Target, tRNA 2-thiouridine synthesizing protein D from Umboniibacter: MKFSLLISCAPQLSEMHHNALSFAQAVLDSGHTLESVFFWGEGTSTALKTSVSPRDEHDAATLWRDIAALGGTDLNVCIASATRRGILNKSEAKRHDLPDATVASGFNIVGLGALIEAELSADRVVRF

Starting minibinder: GSEELKKEQEKKYEEYKEFFSEEELKYLSENYDEIYDGALELFEENGGKLPSFSKEEAKEFAKGLSIKEELIMFFAILFERIFNQ

Computed backbone of the complex, before any changes:
């Protein structure tokens, strides 16, 4: 089956985000396809480049990148939600007089079309 | 009925406002009835289920959408979710 995920919870503030990571891994372990993960609302904080772990362990962005590498999964970040939270690609950073992008590597800033793509392509879209 | 569905659609819209750019919100506020009617018509023409696409087909389809078409598709997806829970 083809799955995509919608994630609106922040990784440091919600056990639901951990459940999303576990679900994503289970999809791949079961031989299913994880087509995309779409971060919106507070979930976009996952893709903030300057978010660092207080320990020398993997942060949420790294865990999602590992999943994406394993599954060939698109990691998509809602542009409207992201902009409101200072999560910017290079062109948006320049517009706001910032020296560099603030979106983490491996994450794509996308519009509403990517949500439509996920809904039309996946057999299941699961919300966290 | 129709009024009840429209009320449920508006409730989901408030939840999903995070997805809309300012331009999309403006277009929607000016054209809500047209978008709603277009979405309902699209949903009904497809027999209450939206077509299934390959990933590549869905990407190409979504890439070609205007603001109006994106909003119509968004609301048609909401209709499918409401009716096929």

All structures and binding effects here are computer predictions, not measurements.

## Step 1: Position 18

Q: Would swapping the binder's glutamate 18 to leucine hurt how it sticks to the target?

A: Yes, it is predicted to hurt badly. Glu18, in the first helix, forms salt bridges with the target's Arg84 and Arg85, hydrogen-bonds to Ser81 and rests against Trp40 and Gly41. Leucine keeps only the Trp40 contact and a backbone hydrogen bond to Ser81. Losing a negative charge beside the arginines is the likely cost. The starting design remains the baseline.

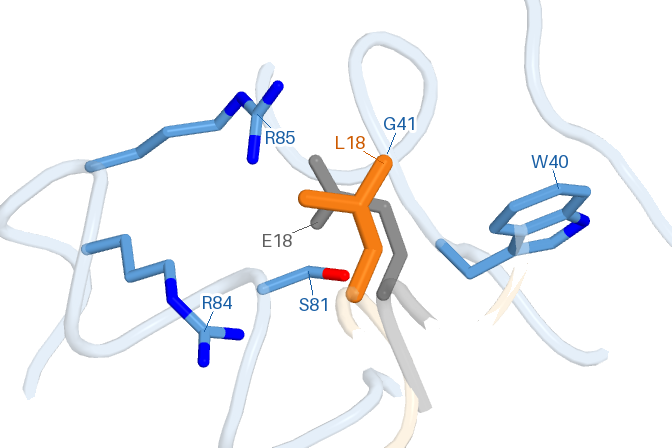
Glutamate 18 to leucine near the target's Trp40, Ser81, Arg84 and Arg85, with the old side chain gray, the new one orange and target residues blue. Throughout, dashed lines are the polar contacts of just the one model drawn; only those that persist from model to model count as bonds in the text.

## Step 2: Positions 17 and 58

Q: Should I expect lysine 17 to methionine plus alanine 58 to leucine to leave binding intact, or change it?

A: Expect a large change for the worse. The binder's Lys17 only grazes the target's Arg84, while Ala58, in the third helix, nestles against the target's Glu117 and Ser121. The variant cannot be placed reliably on the target. Leucine may be too bulky for that spot, though either swap could be responsible. Both are dropped.

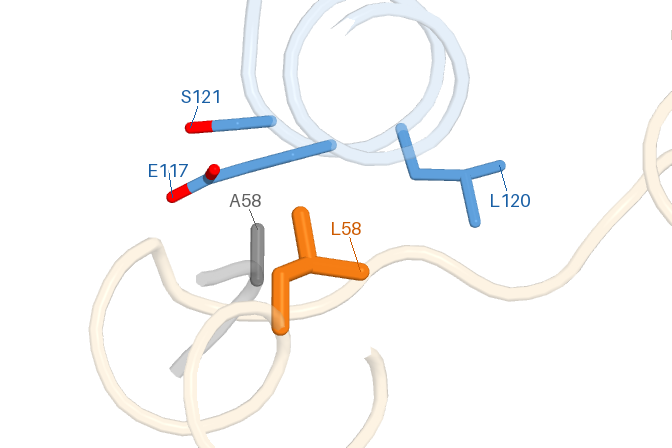
Alanine 58 to leucine, with the target's Glu117, Leu120 and Ser121.

## Step 3: Position 70

Q: What does glutamate 70 to arginine do to the binder's affinity?

A: Nothing meaningful; predicted affinity holds steady. In the binder's fourth helix, either residue lies against the target's Leu112 and Ile116. These nonpolar neighbors offer no charge to pair with, which may be why reversing the sign matters so little. Glu70 stays.

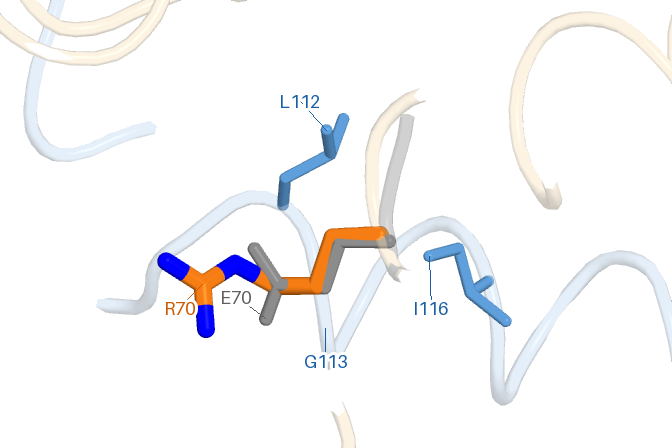
Glutamate 70 to arginine, with the target's Leu112, Gly113 and Ile116.

## Step 4: Position 73

Q: How would methionine 73 to isoleucine change the binder's engagement with the target?

A: It leaves predicted engagement about the same. Met73, also in the fourth helix, reaches the target's Ile116 and Leu120, whereas the shorter isoleucine reaches only Ile116. Nonpolar contact with Ile116 seems to suffice here. The baseline keeps methionine.

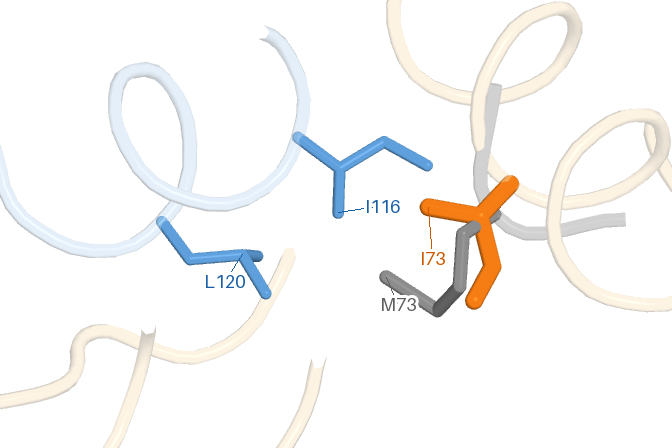
Methionine 73 to isoleucine, with the target's Ile116 and Leu120.

## Step 5: Position 70

Q: Does the glutamate 70 to glutamine variant outperform the baseline at binding?

A: Yes, it is predicted to. Glutamine keeps the contact with the target's Ile116 and gives up Leu112, while elsewhere the binder's Glu22 gains a salt bridge to the target's Arg84. A neutral side chain may suit this greasy surface better than either glutamate or arginine, although the local contacts alone do not explain the gain. Gln70 joins the baseline.

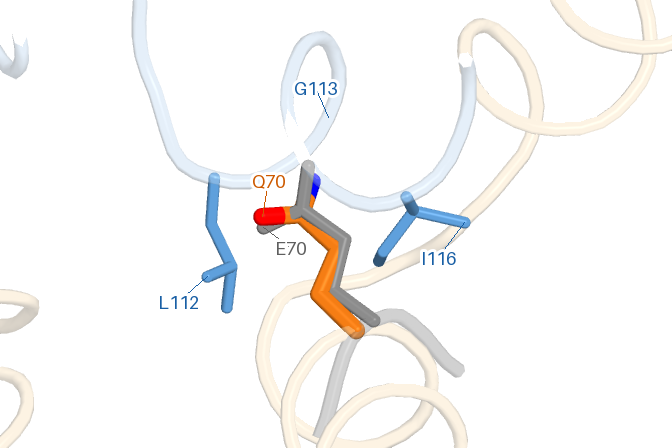
Glutamate 70 to glutamine, with the target's Leu112, Gly113 and Ile116.

## Step 6: Positions 18 and 19

Q: Would glutamate 18 to aspartate plus phenylalanine 19 to methionine hurt the binder's hold on the target?

A: No, the pair is predicted to help. In the baseline, the binder's Glu18 pairs with the target's Arg85; the shorter Asp18 pairs with Arg84 too. The binder's Met19 stays against the target's Trp40 and Leu115 but misses Phe38, which phenylalanine touched. The binder's Tyr16 gains contact with Trp40 and a hydrogen bond to the target's Arg127.

Unlike leucine, aspartate preserves the negative charge, and it may position it better, but the credit cannot be divided between the swaps. Both carry forward.

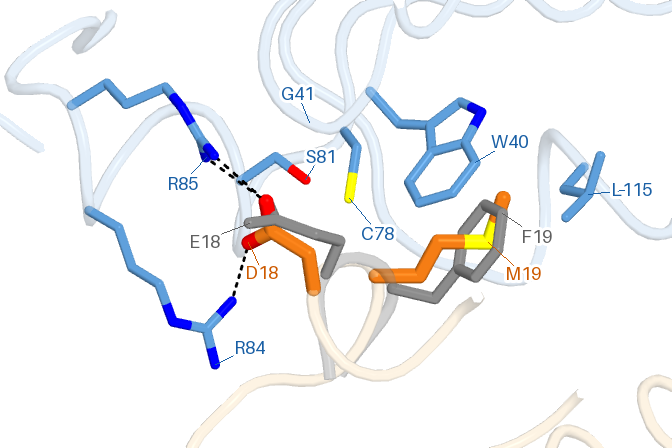
Glutamate 18 to aspartate and phenylalanine 19 to methionine, with target residues including Trp40, Arg84, Arg85 and Leu115.

## Step 7: Positions 19 and 20

Q: Should I expect methionine 19 to glycine plus phenylalanine 20 to leucine to preserve binding, or alter it?

A: Expect it to become much worse. The binder's Met19 covers the target's Trp40 and Leu115, and Phe20, in the following loop, leans on Leu112 and hydrogen-bonds through its backbone to Arg84. No dependable bound arrangement emerges for the variant. Glycine removes a nonpolar side chain and tends to loosen helices, making it the likelier cause, though it is not tested alone. The baseline stands.

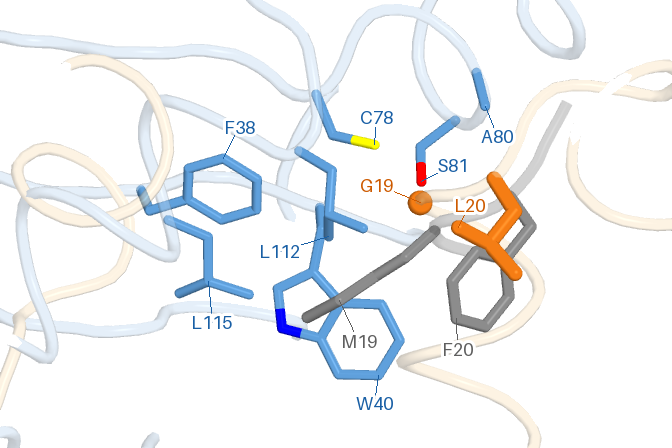
Methionine 19 to glycine and phenylalanine 20 to leucine, overlaid on the baseline's pose near the target's Phe38, Trp40, Leu112 and Leu115.

## Step 8: Positions 20 and 22

Q: What do phenylalanine 20 to leucine and glutamate 22 to aspartate do to affinity?

A: They raise predicted affinity greatly. The binder's Leu20 retains the contact with the target's Leu112 and the backbone bond to Arg84, and Asp22, in the second helix, retains the Arg84 salt bridge. The gains lie elsewhere: the binder's Asp18 hydrogen-bonds to the target's Gly41 backbone, Tyr16 settles against Arg127, and Pro51 meets Leu120.

Smaller side chains with similar chemistry may let the binder seat more snugly. Both swaps enter the baseline, and leucine's acceptance here points further toward glycine as the trouble in step 7.

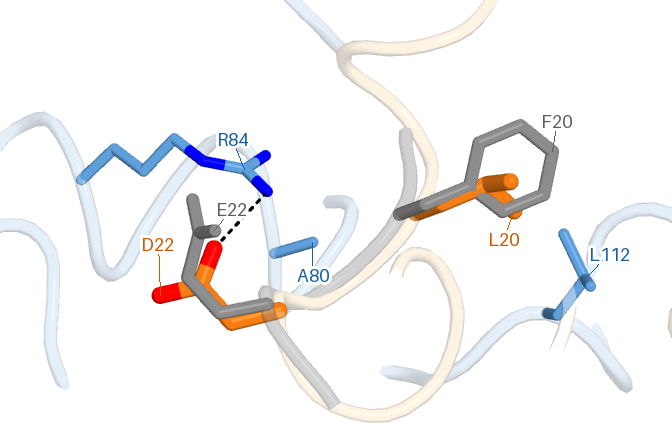
Phenylalanine 20 to leucine and glutamate 22 to aspartate, with the target's Ala80, Arg84 and Leu112.

## Step 9: Positions 24 and 80

Q: How would glutamate 24 to methionine plus glutamate 80 to leucine affect engagement?

A: Predicted engagement is essentially unchanged. The binder's Met24 rests on the target's Leu112, which glutamate only brushed. In the fourth helix, Leu80 removes a negative charge near the target's Glu119 but makes little contact itself. Both changes look chemically favorable, yet may be too peripheral to matter. Neither is kept.

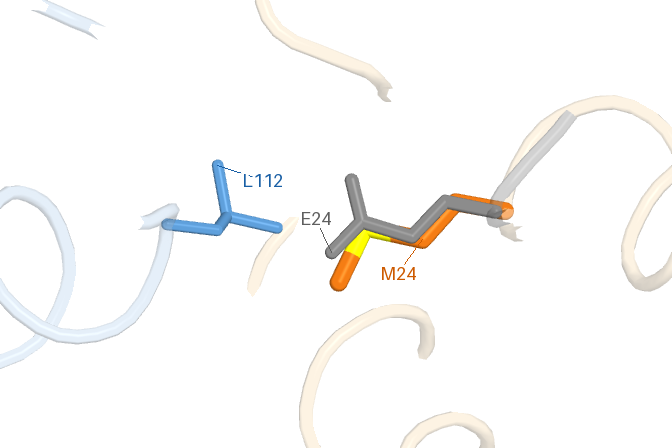
Glutamate 24 to methionine, with the target's Leu112.

## Step 10: Positions 53 and 74

Q: Does the binder with phenylalanine 53 to aspartate and phenylalanine 74 to tyrosine outperform the baseline?

A: No, it is predicted to fall far short. The binder's loop residue Phe53 lies against the target's Leu120, and their backbones hydrogen-bond; aspartate makes no lasting contact. In the fourth helix, Phe74 touches the target's Leu112 and Leu115, while tyrosine keeps only Leu112. Both swaps bring polar groups to a nonpolar surface, so either could explain the drop. The phenylalanines stay.

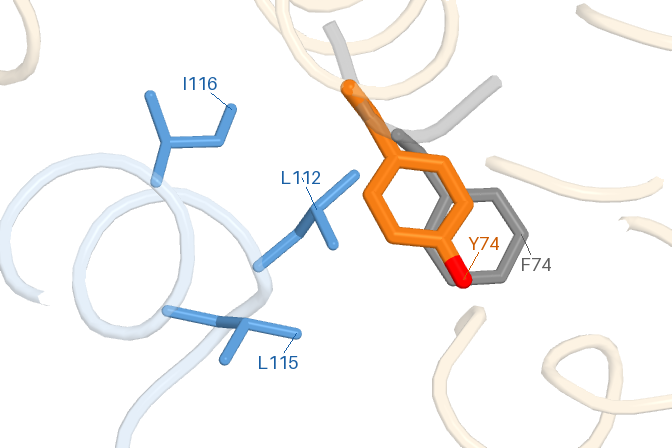
Phenylalanine 74 to tyrosine, with the target's Leu112, Leu115 and Ile116.

## Step 11: Positions 55 and 73

Q: Would lysine 55 to arginine plus methionine 73 to leucine hurt binding?

A: No, the prediction shows no real effect. In the binder's third helix, Arg55 preserves lysine's salt bridge to the target's Asp74 and backbone bond to Ser121, and adds contact with Glu35, including a hydrogen bond to its backbone. The binder's Leu73, like isoleucine earlier, holds the target's Ile116 but loses Leu120. The swaps may both be neutral, or may cancel. The baseline is unchanged.

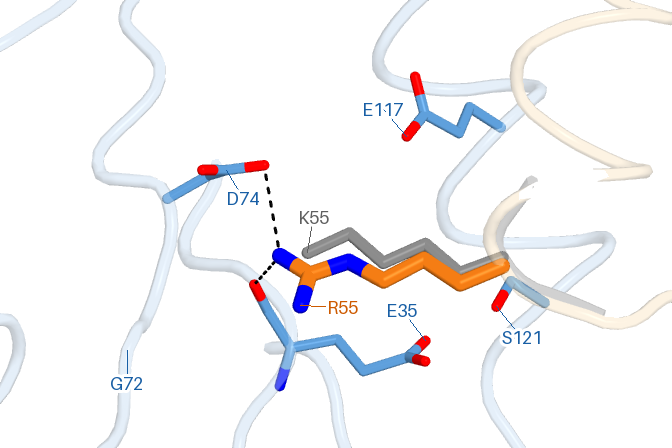
Lysine 55 to arginine, with target residues including Glu35, Asp74 and Ser121.

## Step 12: Positions 58 and 77

Q: Should I expect alanine 58 to threonine plus isoleucine 77 to leucine to leave binding intact?

A: No, expect a steep decline. The binder's Ala58 fits against the target's Glu117, Leu120 and Ser121; threonine loses Leu120. The binder's Ile77, in the fourth helix, touches the target's Leu115, Ile116 and Glu119; leucine keeps only Glu119. Lys55 on the binder also loses its backbone bond to Ser121. Extra bulk at 58 or different branching at 77 may spoil a close fit. Both swaps are discarded.

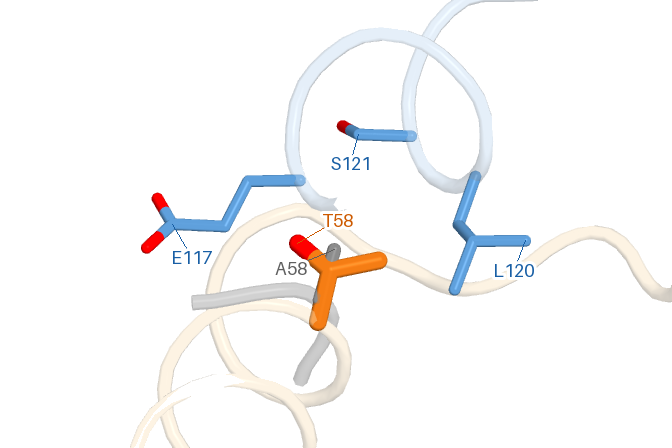
Alanine 58 to threonine, with the target's Glu117, Leu120 and Ser121.

## Step 13: Positions 58 and 59

Q: What do alanine 58 to glutamate and lysine 59 to tyrosine do to affinity?

A: They lower predicted affinity sharply. The binder's Glu58 keeps alanine's neighbors but brings a negative charge close to the target's Glu117. Tyr59 hardly reaches Glu117, where the positive lysine rested, and the binder's Lys55 again loses its bond to Ser121. Repulsion plausibly contributes, as may crowding: every larger residue at 58 has fared poorly, though always alongside another swap. Neither is adopted.

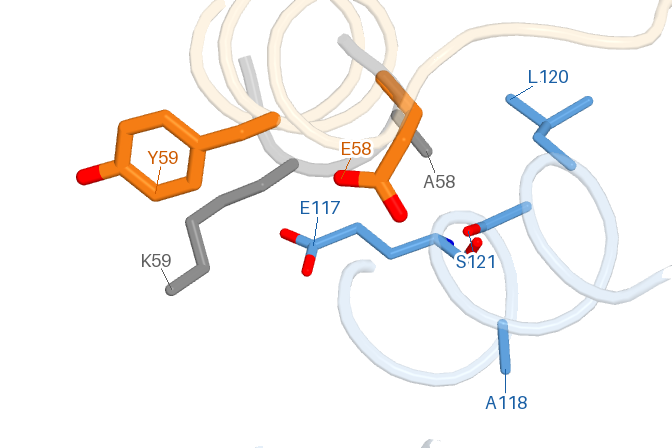
Alanine 58 to glutamate and lysine 59 to tyrosine, with the target's Glu117, Ala118, Leu120 and Ser121.

## Step 14: Positions 24 and 52

Q: How would glutamate 24 to asparagine plus serine 52 to glutamine change engagement?

A: Predicted engagement weakens greatly. The binder's Glu24 only skims the target's Leu112, and its loop residue Ser52 only skims Leu120, yet the variant finds no convincing position on the target. Such faint contacts do not explain the loss; the binder's own shape may be disturbed. The baseline stays.

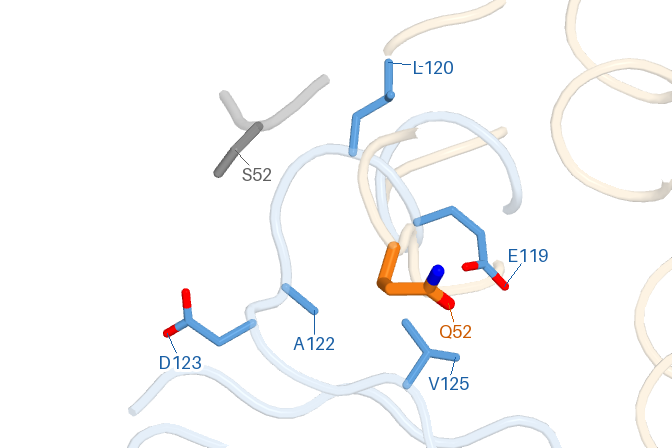
Serine 52 to glutamine, overlaid on the baseline's pose near target residues including Glu119, Leu120 and Asp123.

## Step 15: Position 53

Q: Does the phenylalanine 53 to tyrosine variant bind better than the baseline?

A: No, they are predicted to perform alike. The binder's Tyr53 keeps both the packing and the backbone hydrogen bond with the target's Leu120. Set beside aspartate in step 10, this suggests that the ring is useful and an added hydroxyl is tolerated. Phe53 remains.

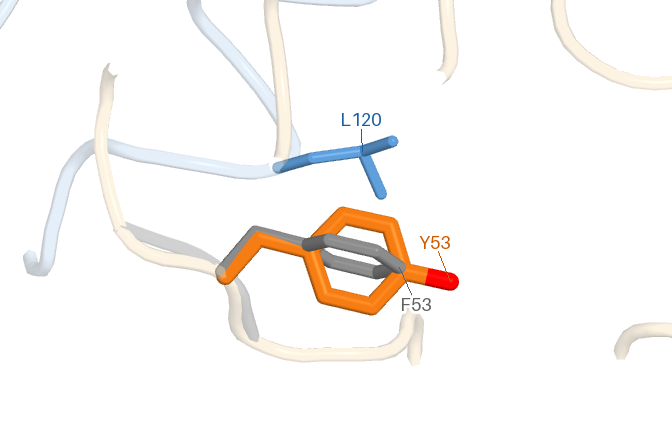
Phenylalanine 53 to tyrosine, with the target's Leu120.

## Step 16: Positions 20 and 21

Q: Would leucine 20 to phenylalanine plus serine 21 to threonine hurt the binder's grip?

A: Yes, it is predicted to hurt. The binder's Phe20 makes leucine's contacts with the target's Leu112 and Arg84, and Thr21 presses on Ala80, which serine only grazed. However, the binder's Asp18 loses hydrogen bonds to Gly41 and Ser81, and Pro51 leaves Leu120. This partly reverses step 8 and suggests that a compact loop seats better, though neither swap is isolated. Both are dropped.

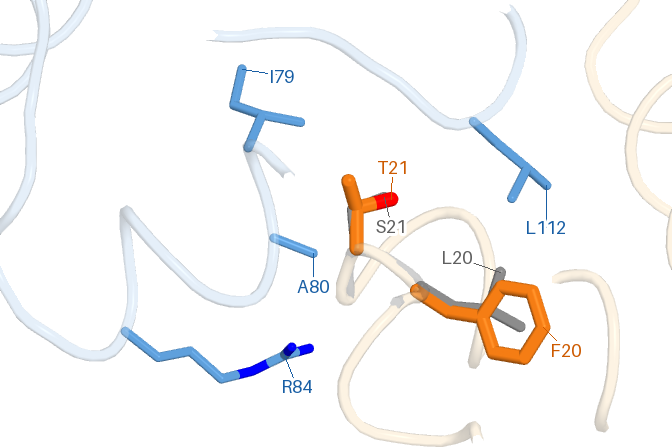
Leucine 20 to phenylalanine and serine 21 to threonine, with the target's Ile79, Ala80, Arg84 and Leu112.

## The final design

The best design is the baseline from step 8, predicted to bind far better than the start, with a confidently modelled interface. It carries Asp18, Met19, Leu20, Asp22 and Gln70.

Final sequence: GSEELKKEQEKKYEEYKDMLSDEELKYLSENYDEIYDGALELFEENGGKLPSFSKEEAKEFAKGLSIKEQLIMFFAILFERIFNQ

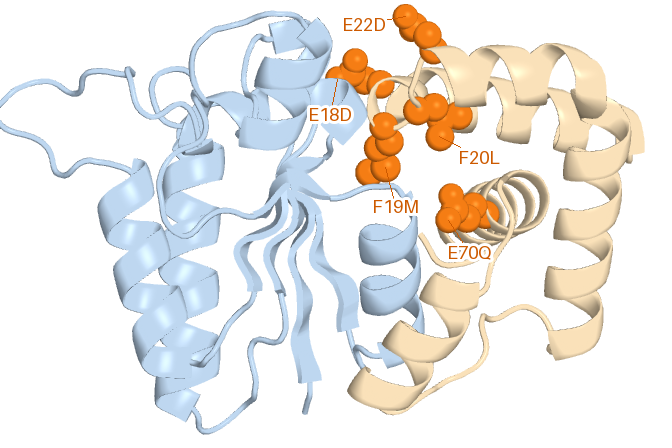
The final complex, with the target pale blue, the binder pale orange and side chains that differ from the start as orange spheres.

## What this target wants

Facing the target's Arg84 and Arg85, the predictions favor acidic residues at binder positions 18 and 22, with aspartates in the best design. Beside them, they favor nonpolar Met19 against Trp40 and Leu115, and a compact Leu20 against Leu112.

Along the target helix running from Leu112 to Ser121, they favor an aromatic ring at binder position 53, a tiny alanine at 58, neutral glutamine at 70, and retaining Phe74 and Ile77. Position 73 accepts methionine, isoleucine or leucine. The binder's Lys55 and Arg81 supply modelled salt bridges to the target's Asp74 and Glu119.

The clearest thing to avoid is trading the acid at binder position 18 for leucine. On the less certain evidence of paired swaps, the predictions also disfavor glycine at 19, bulk or negative charge at 58, aspartate at 53, tyrosine at 74 and leucine at 77.